Our target is a bacterial L,D-TPase catalytic domain-containing protein.

Here is the target sequence: MAKRLVSRIFVHSLPGRPSRGVLHVGEASFPCALGRSGIHAVKREGDGRTPRASLPLRRVFYRSDRLRRPASLQAVRAIRPTDAWCDDAGDRRYNRLISRPPGSAEECLTRADHLYDVIVELGWNDRPVRRHYGSAIFWHGARDGFTPTAGCVAIRREDFAKILPRLARDAVMVVR

And here is the minibinder we start from: MSLVELFFELLREELEEHEEFFRERFREYLKGTPEEREEIIDEMWIKLFGILHKIFVHLEEKEEEEERRRRRRRRRR

Predicted starting complex, target first:
């Protein structure tokens, strides 16, 4: 039986656990990690908060040297070694995908660990970008034990393959 | 079956389906270090939230089906 595509992903924290949460996709539920400072409506760069917001899913990035292309209705792009995300609020490219030489100081999307094997860009502070209001809010792979993020939403890497094919083109993540 | 009755039937079914999960997790809780217990409690919360969420998704689908049926009946009259 074909299942209806999901247009809303719901995320909320667990009782007494501001950095641990659950992510709901249709009738399915998945554990997640959240920012070290928990979910908040007000966010600034570096505050460790996961934004309480409806976050459109923008692009899906993946390590094409490690994984097959994810099945997704979102725009899908292989990570290039020069791909970085600008988190310098003083830079006019703040909170944008940029190209830089490997080894630059900006946040490189090519990581030695597996946290960025799959990245879903979330639409926080991007249309328009306001300086200091936060950057690089992603949905990505969790560390062992679901240790807190700096503000991103993190799930088990294997759960992306279960979730991404189910999502509508206009899907949003609703962080409550 | 009323939606209230459906809710309780779905809840009963989910608790029965997941009974061994909760029993096994609680056995491990009793043996666990404080850190292990914290993780097990997190797993139980995720399961419980998942159960309730699944039930409410099903109930919303049922309400939408009933509304569509009522609109079709009115159009035929």
């Amino acid at each position: 039986m074909a299942k209806r595509l999901v247009s809303r992903i719901f995320v909320h924290s667990l009782p007494g656990r501001p950095s641990r949460g659950v992510l709901h996709v249709g009738e399915a539920s998945f554990p997640c990690a959240l920012g070290r400072s928990g979910i908040h409506a007000v966010k600034r760069e570096g505050d460790g908060r996961t934004p309480r917001a409806s976050l459109p899913l923008r692009r899906v990035f993946y390590r094409s040297d490690r994984l097959r292309r994810p099945a997704s209705l979102q725009a899908v792009r292989a990570i290039r070694p020069t791909d970085a995300w600008c988190d310098d609020a003083g830079d006019r490219r703040y909170n944008r995908l940029i190209s830089r030489p490997p080894g630059s100081a900006e946040e490189c999307l090519t990581r030695a660990d597996h946290l960025y094997d799959v990245i879903v860009e979330l639409g926080w502070n991007d249309r328009p970008v306001r300086r200091h209001y936060g950057s690089a809010i992603f949905w990505h792979g969790a560390r062992d034990g679901f240790t807190p993020t700096a503000g991103c939403v993190a799930i088990r890497r294997e759960d992306f393959a279960k979730i991404l094919p189910r999502l509508a083109r206009d899907a949003v993540m609703v962080v409550r | 079956m009323s939606l209230v009755e459906l809710f309780f039937e779905l809840l009963r079914e989910e608790l029965e389906e997941h009974e061994e999960f909760f029993r096994e997790r609680f056995r491990e809780y009793l043996k666990g270090t404080p850190e292990e217990r914290e993780e097990i409690i997190d797993e139980m919360w995720i399961k419980l939230f998942g159960i309730l969420h699944k039930i409410f998704v099903h109930l919303e689908e049922k309400e939408e089906e009933e509304e569509r049926r009522r609109r079709r009946r009115r159009r035929r009259r």

Nothing here comes from a binding experiment; every structure and every outcome is a prediction.

We begin with E38Q. In the binder's second helix, E38 lies against the target's R17 and forms a salt bridge with it. The model suggests that the mutation leaves affinity higher than before. Q38 still rests on R17, although the charge pairing is gone. That salt bridge appears dispensable, but the contacts don't explain the gain. E38Q becomes the parent, the design we build on and compare against.

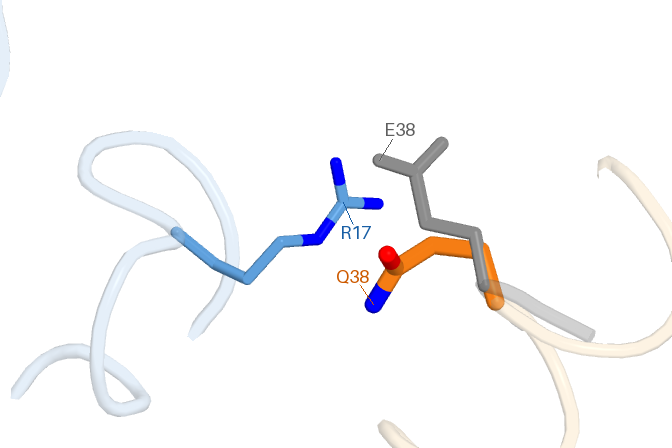
Here is E38Q beside the target's R17, with the old side chain in gray, the new one in orange and the target in blue. These views use one predicted model apiece and draw its polar contacts as dashes; a bond that most other predictions lack is treated as absent in the text.

Next comes D42E/H53A. The binder's D42 touches the target's L14 and forms salt bridges with R17 and R20, while its H53 leans on the target's H24 and hydrogen-bonds to the backbone of G26. For this variant, we'd expect binding to be far weaker than the parent's. The binder can no longer be placed reliably, so we have no new contacts to read. A longer acid may fit poorly between the arginines, and alanine's side chain cannot hydrogen-bond, but we can't separate the two effects. We keep the parent.

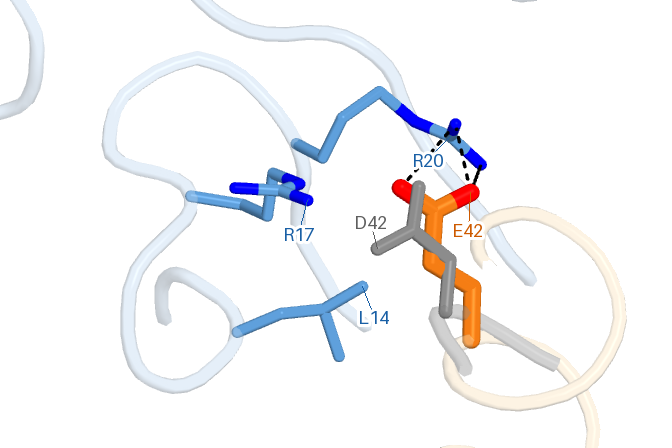
D42E is shown with the target's L14, R17 and R20.

Now D42K, on its own, replaces the same aspartate that pairs with the target's R17 and R20. In the prediction, it seems to hurt binding badly. Again, no trustworthy pose emerges. Lysine brings a positive charge toward two arginines, so attraction probably turns into repulsion, and we drop it.

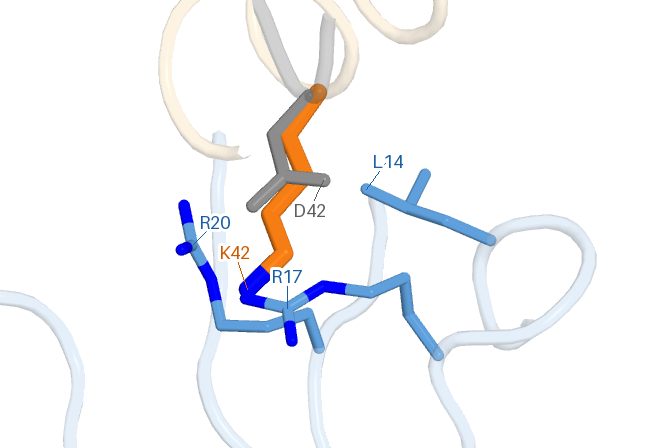
D42K is laid onto the parent's pose, next to the target's L14, R17 and R20.

Farther along the helix, we try G50Y/V57S. The binder's G50 only grazes the target's H24 and S29, and its V57 brushes the target's G26 and E27. The predicted grip loosens sharply. Y50 now lies across the target's E27, A28 and S29, while S57 just reaches G26. Perhaps the ring crowds a spot where glycine lets the helix sit close, though the serine could also be responsible. Neither mutation is kept.

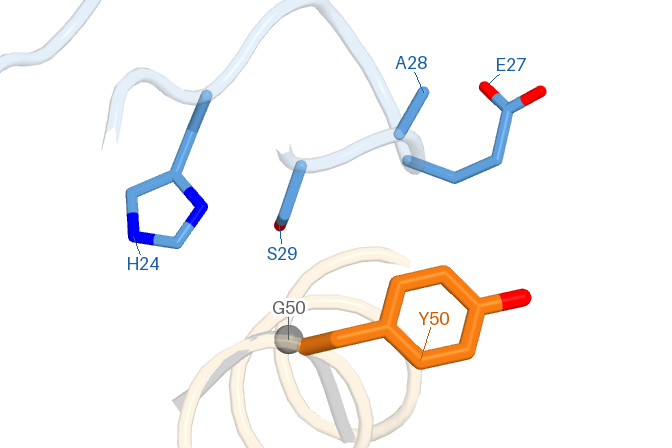
G50Y appears with the target's H24, E27, A28 and S29.

With F49M, we change a binder ring that nestles among the target's H12, L14, P15 and V22. The model suggests that affinity stays about where it was. Methionine reaches the same residues, so a flexible hydrophobic chain can apparently stand in for the ring. The parent stays as it is.

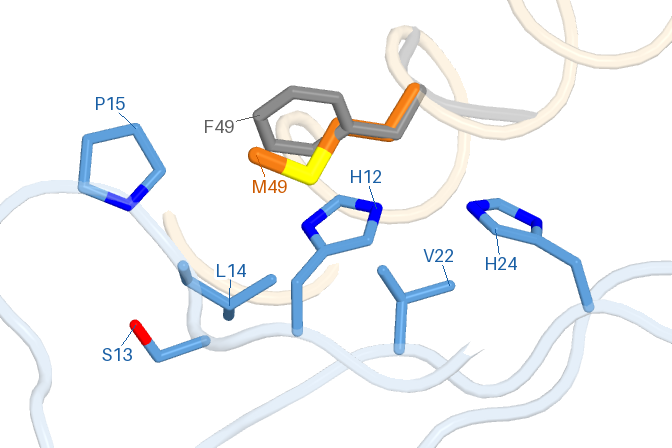
F49M is drawn among the target's H12, S13, L14, P15, V22 and H24.

What about I46N? The binder's I46 sits against the target's L14 and P31. We'd expect this variant to bind much more weakly than the parent. No dependable bound arrangement comes out, but the likely trouble is that a polar amide gives up water and gets little back from those nonpolar side chains. We set it aside.

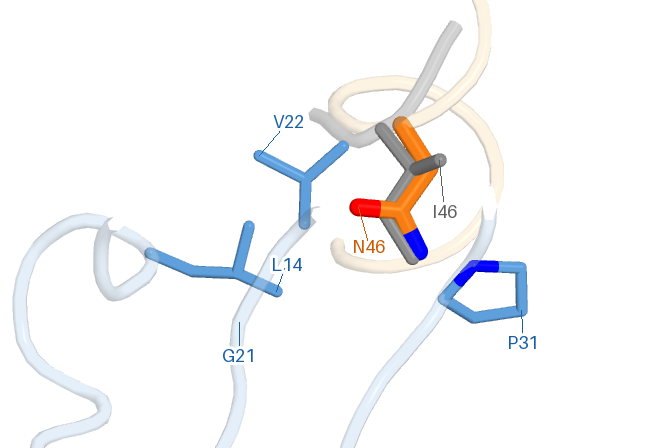
I46N is overlaid on the parent's pose, with the target's L14, G21, V22 and P31.

D42T takes us back to the aspartate that meets the target's L14, R17 and R20. By the model's account, it seems to harm binding a great deal. T42 hydrogen-bonds to R17, but both of the aspartate's salt bridges are gone. Elsewhere, the binder's E39 picks up a salt bridge to R20, and its F49 slips off the target's V22. A neutral hydroxyl seems a poor substitute for the carboxylate, even with a neighbouring acid helping. D42 stays.

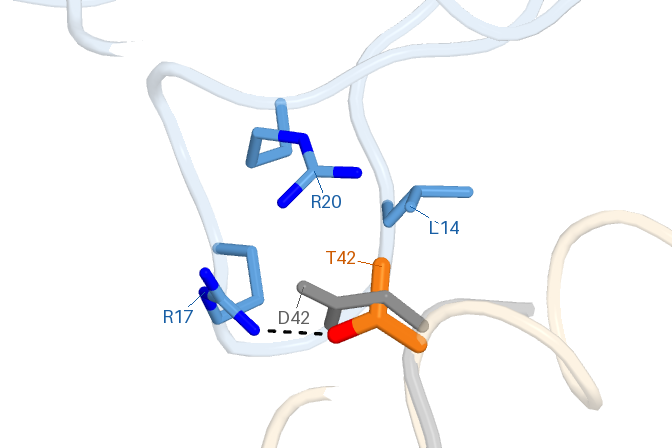
Here we see D42T with the target's L14, R17 and R20.

The next trial is H58F, at a binder histidine with no steady hold on the target. The modelled grip neither tightens nor loosens appreciably. Phenylalanine finds no lasting contact either, which is presumably why so little changes. We don't carry it forward.

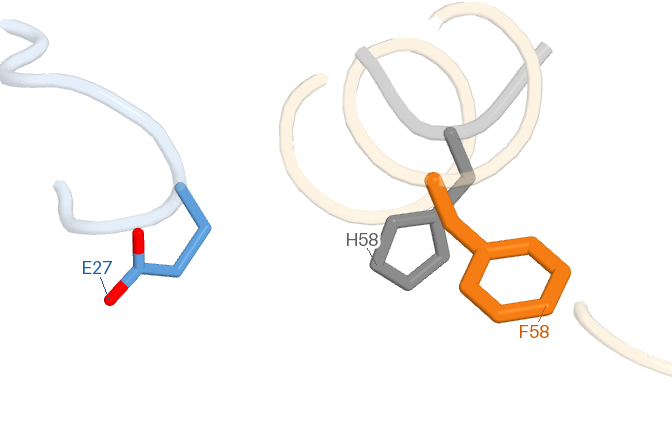
H58F is shown with the target's E27.

Now take W45S. In the parent, the binder's W45 rests on the target's P15. The model suggests that the mutation lowers affinity. S45 touches the target's L14 instead, and the binder's F49 loses contact with the target's V22. A small polar group probably can't replace a broad ring lying against proline, so we keep the tryptophan.

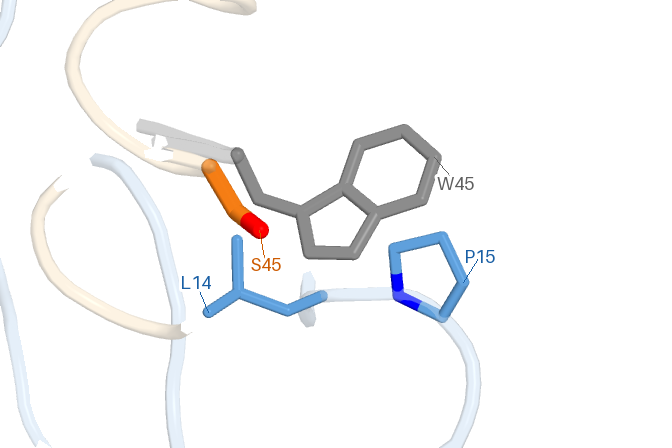
W45S sits beside the target's L14 and P15.

G50N returns us to the glycine that skims the target's H24 and S29. Here we'd expect weaker binding than the parent's. Yet N50 touches and hydrogen-bonds to S29, and also bonds to the backbone of the target's E27. So the added contacts don't explain the result. As with tyrosine, making room for a side chain may cost more than it earns. Glycine remains.

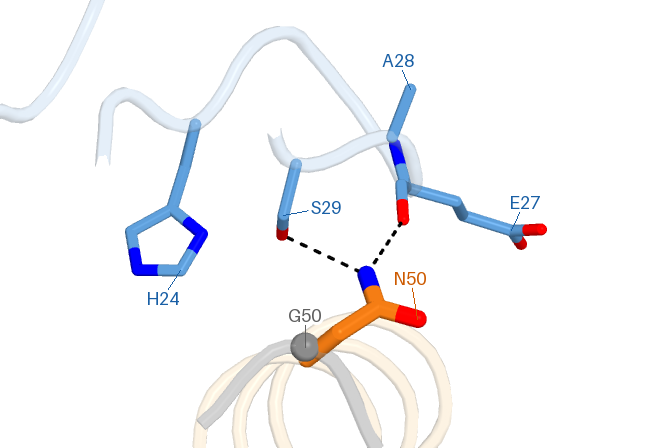
G50N is pictured with the target's H24, E27, A28 and S29.

We move on to F49L/F56K. The binder's F49 contacts the target's H12, L14, P15 and V22, while its F56 has no consistent partner there. In the prediction, the pair seems to help binding. L49 keeps only H12, and K56 makes no steady contact, so the contacts offer no clear explanation. Leucine may fit more easily, or lysine may suit the binder's surface better; we can't credit either alone. Both join E38Q in the new parent.

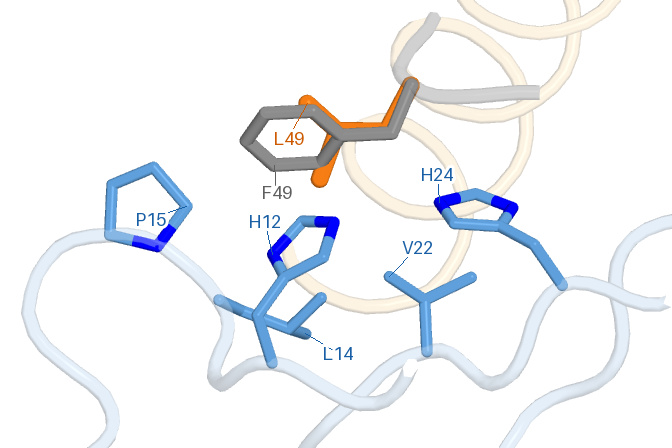
F49L is shown among the target's H12, L14, P15, V22 and H24.

From there we try L49F/V57A. The binder's L49 touches the target's H12, and its V57 lightly meets the target's G26 and E27. The computed grip loosens greatly. F49 regains the target's L14, P15 and V22, and the binder's I46 also reaches V22. Meanwhile A57 has no stable contact, and the binder's H53 loses its contact with the target's E27. Both trials that shrink V57 fare badly, hinting that it matters, but neither isolates it, and the restored ring may share the blame. The parent stands.

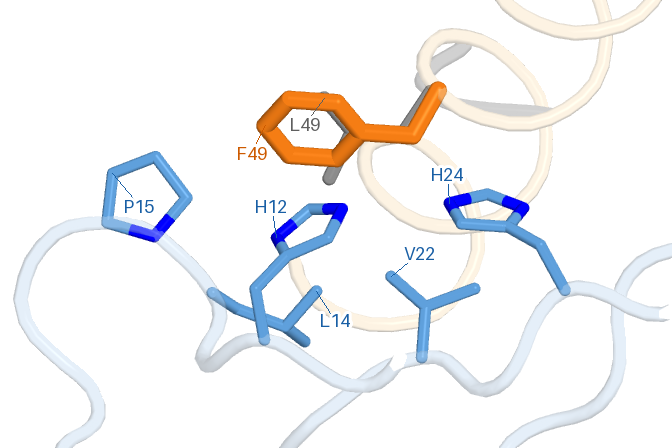
L49F appears with the target's H12, L14, P15, V22 and H24.

Next is W45R, where the parent's tryptophan now covers both L14 and P15 of the target. The model suggests that this leaves affinity lower. R45 lies against L14 and hydrogen-bonds to the backbone of P15. The binder's V57 settles on the target's E27, but its Q38, D42 and L49 lose their packing against the target's R17, R20 and H12, respectively. As with serine, the missing ring is the likely cost, and a positive charge near R17 may add to it. W45 is retained.

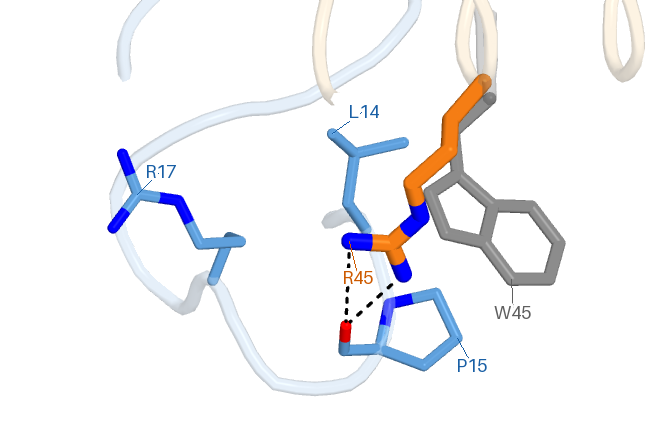
W45R is drawn with the target's L14, P15 and R17.

H53Y changes a binder histidine that touches the target's H24 and E27 and hydrogen-bonds to the backbone of G26. We'd expect binding to be weaker than the parent's. Tyrosine holds on to H24 alone. Its longer ring probably can't put a hydrogen-bonding group where histidine does, so we stay with H53.

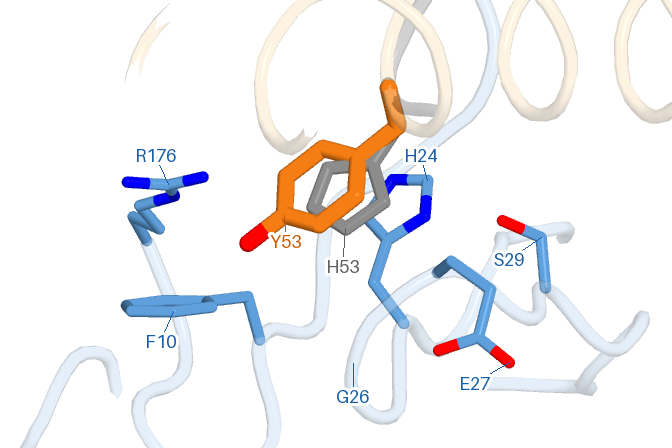
H53Y is shown with the target's F10, H24, G26, E27, S29 and R176.

Toward the binder's C-terminus, R72G replaces an arginine that has no regular contact with the target. It seems not to matter for predicted binding. Glycine makes no steady contact either, although the binder's V57 now rests on the target's E27. Position 72 is probably too remote to have much influence, and the parent is unchanged.

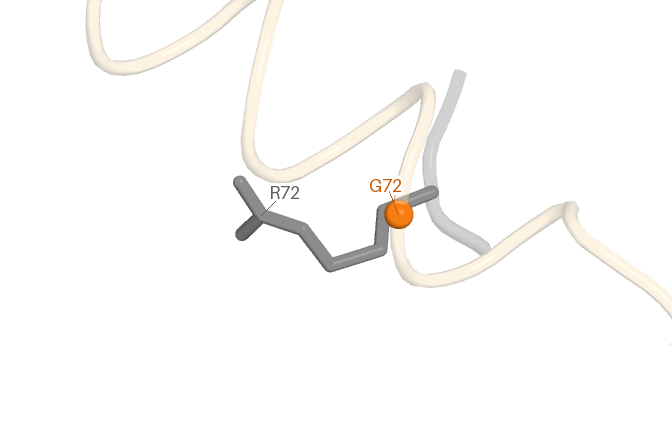
R72G is shown with no target residue near enough to draw.

Now consider I46V, at the binder isoleucine lying against the target's L14 and P31. The predicted grip tightens. Valine keeps both partners, so the contacts alone don't tell us why. It stays hydrophobic, unlike asparagine, and being one carbon smaller than isoleucine may let the helix seat more comfortably. I46V goes into the parent.

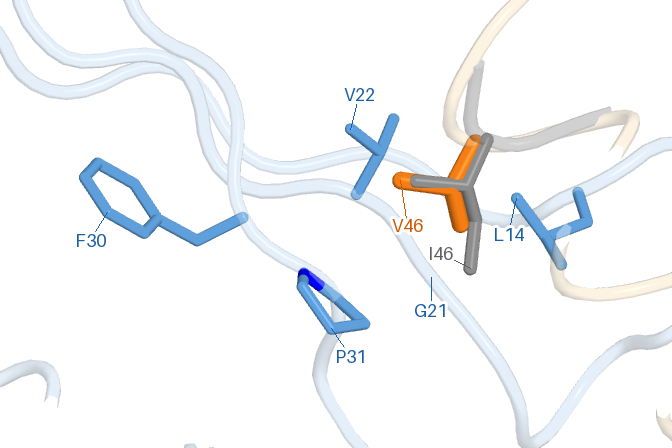
I46V appears among the target's L14, G21, V22, F30 and P31.

R74P alters another binder arginine without a steady partner on the target. The model suggests that it leaves affinity roughly where it was. P74 has no lasting contact either. Proline tends to disrupt helices, but this close to the chain's end, any disruption probably spares the interface. We leave it out.

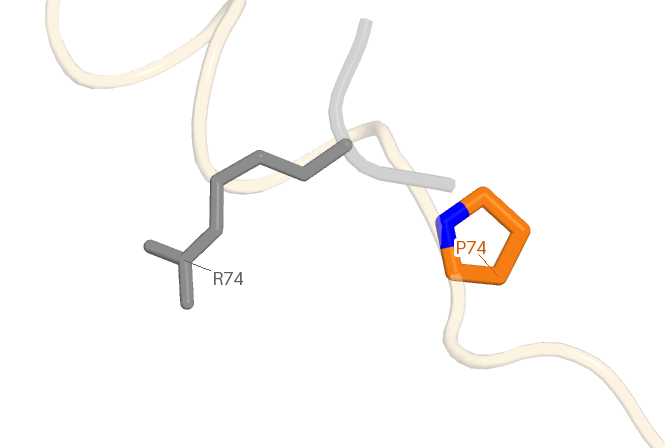
R74P is shown with the old binder laid onto the new pose and no target residue close enough to draw.

That leaves E38Q/I46V/F49L/F56K as our best design, with a confidently modelled interface and predicted binding far better than the starting design's.

Here is its sequence: MSLVELFFELLREELEEHEEFFRERFREYLKGTPEERQEIIDEMWVKLLGILHKIKVHLEEKEEEEERRRRRRRRRR

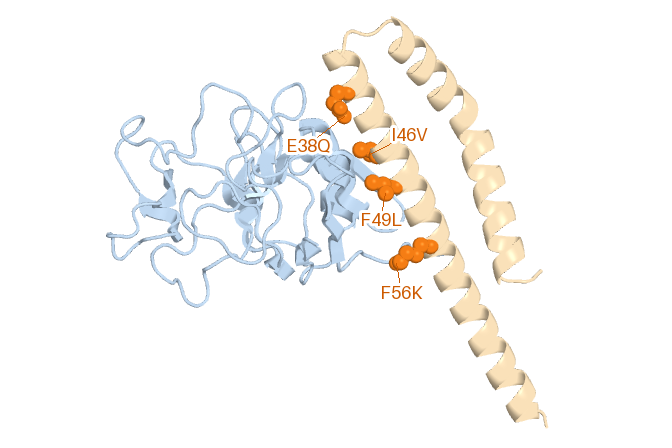
The whole final complex shows the target in pale blue, the binder in pale orange and the side chains that differ from the start as orange spheres.

So what does this target want from a binder? The predictions favor one helix face, carrying positions 38, 39, 42, 45, 46, 49 and 53. At one end, they favor aspartate at 42, bridging the target's R17 and R20, with the binder's E39 also pairing with R20 and a neutral glutamine at 38 against R17. In the middle, they favor hydrophobic side chains: tryptophan at 45 over the target's L14 and P15, and a compact valine at 46 against its L14 and P31. At 49, phenylalanine and methionine do about equally well, while leucine, against the target's H12, comes out ahead in its one trial, together with K56. At the other end, they favor histidine at 53, bonded to the backbone of the target's G26.

They argue against lysine or threonine at 42, serine or arginine at 45, asparagine at 46 and tyrosine at 53. They favor leaving glycine at 50 and, less certainly, valine at 57, while the mutations at 58, 72 and 74 make little difference. And they warn us against adding contacts for their own sake: on this surface, a side chain that touches more can still be predicted to bind worse.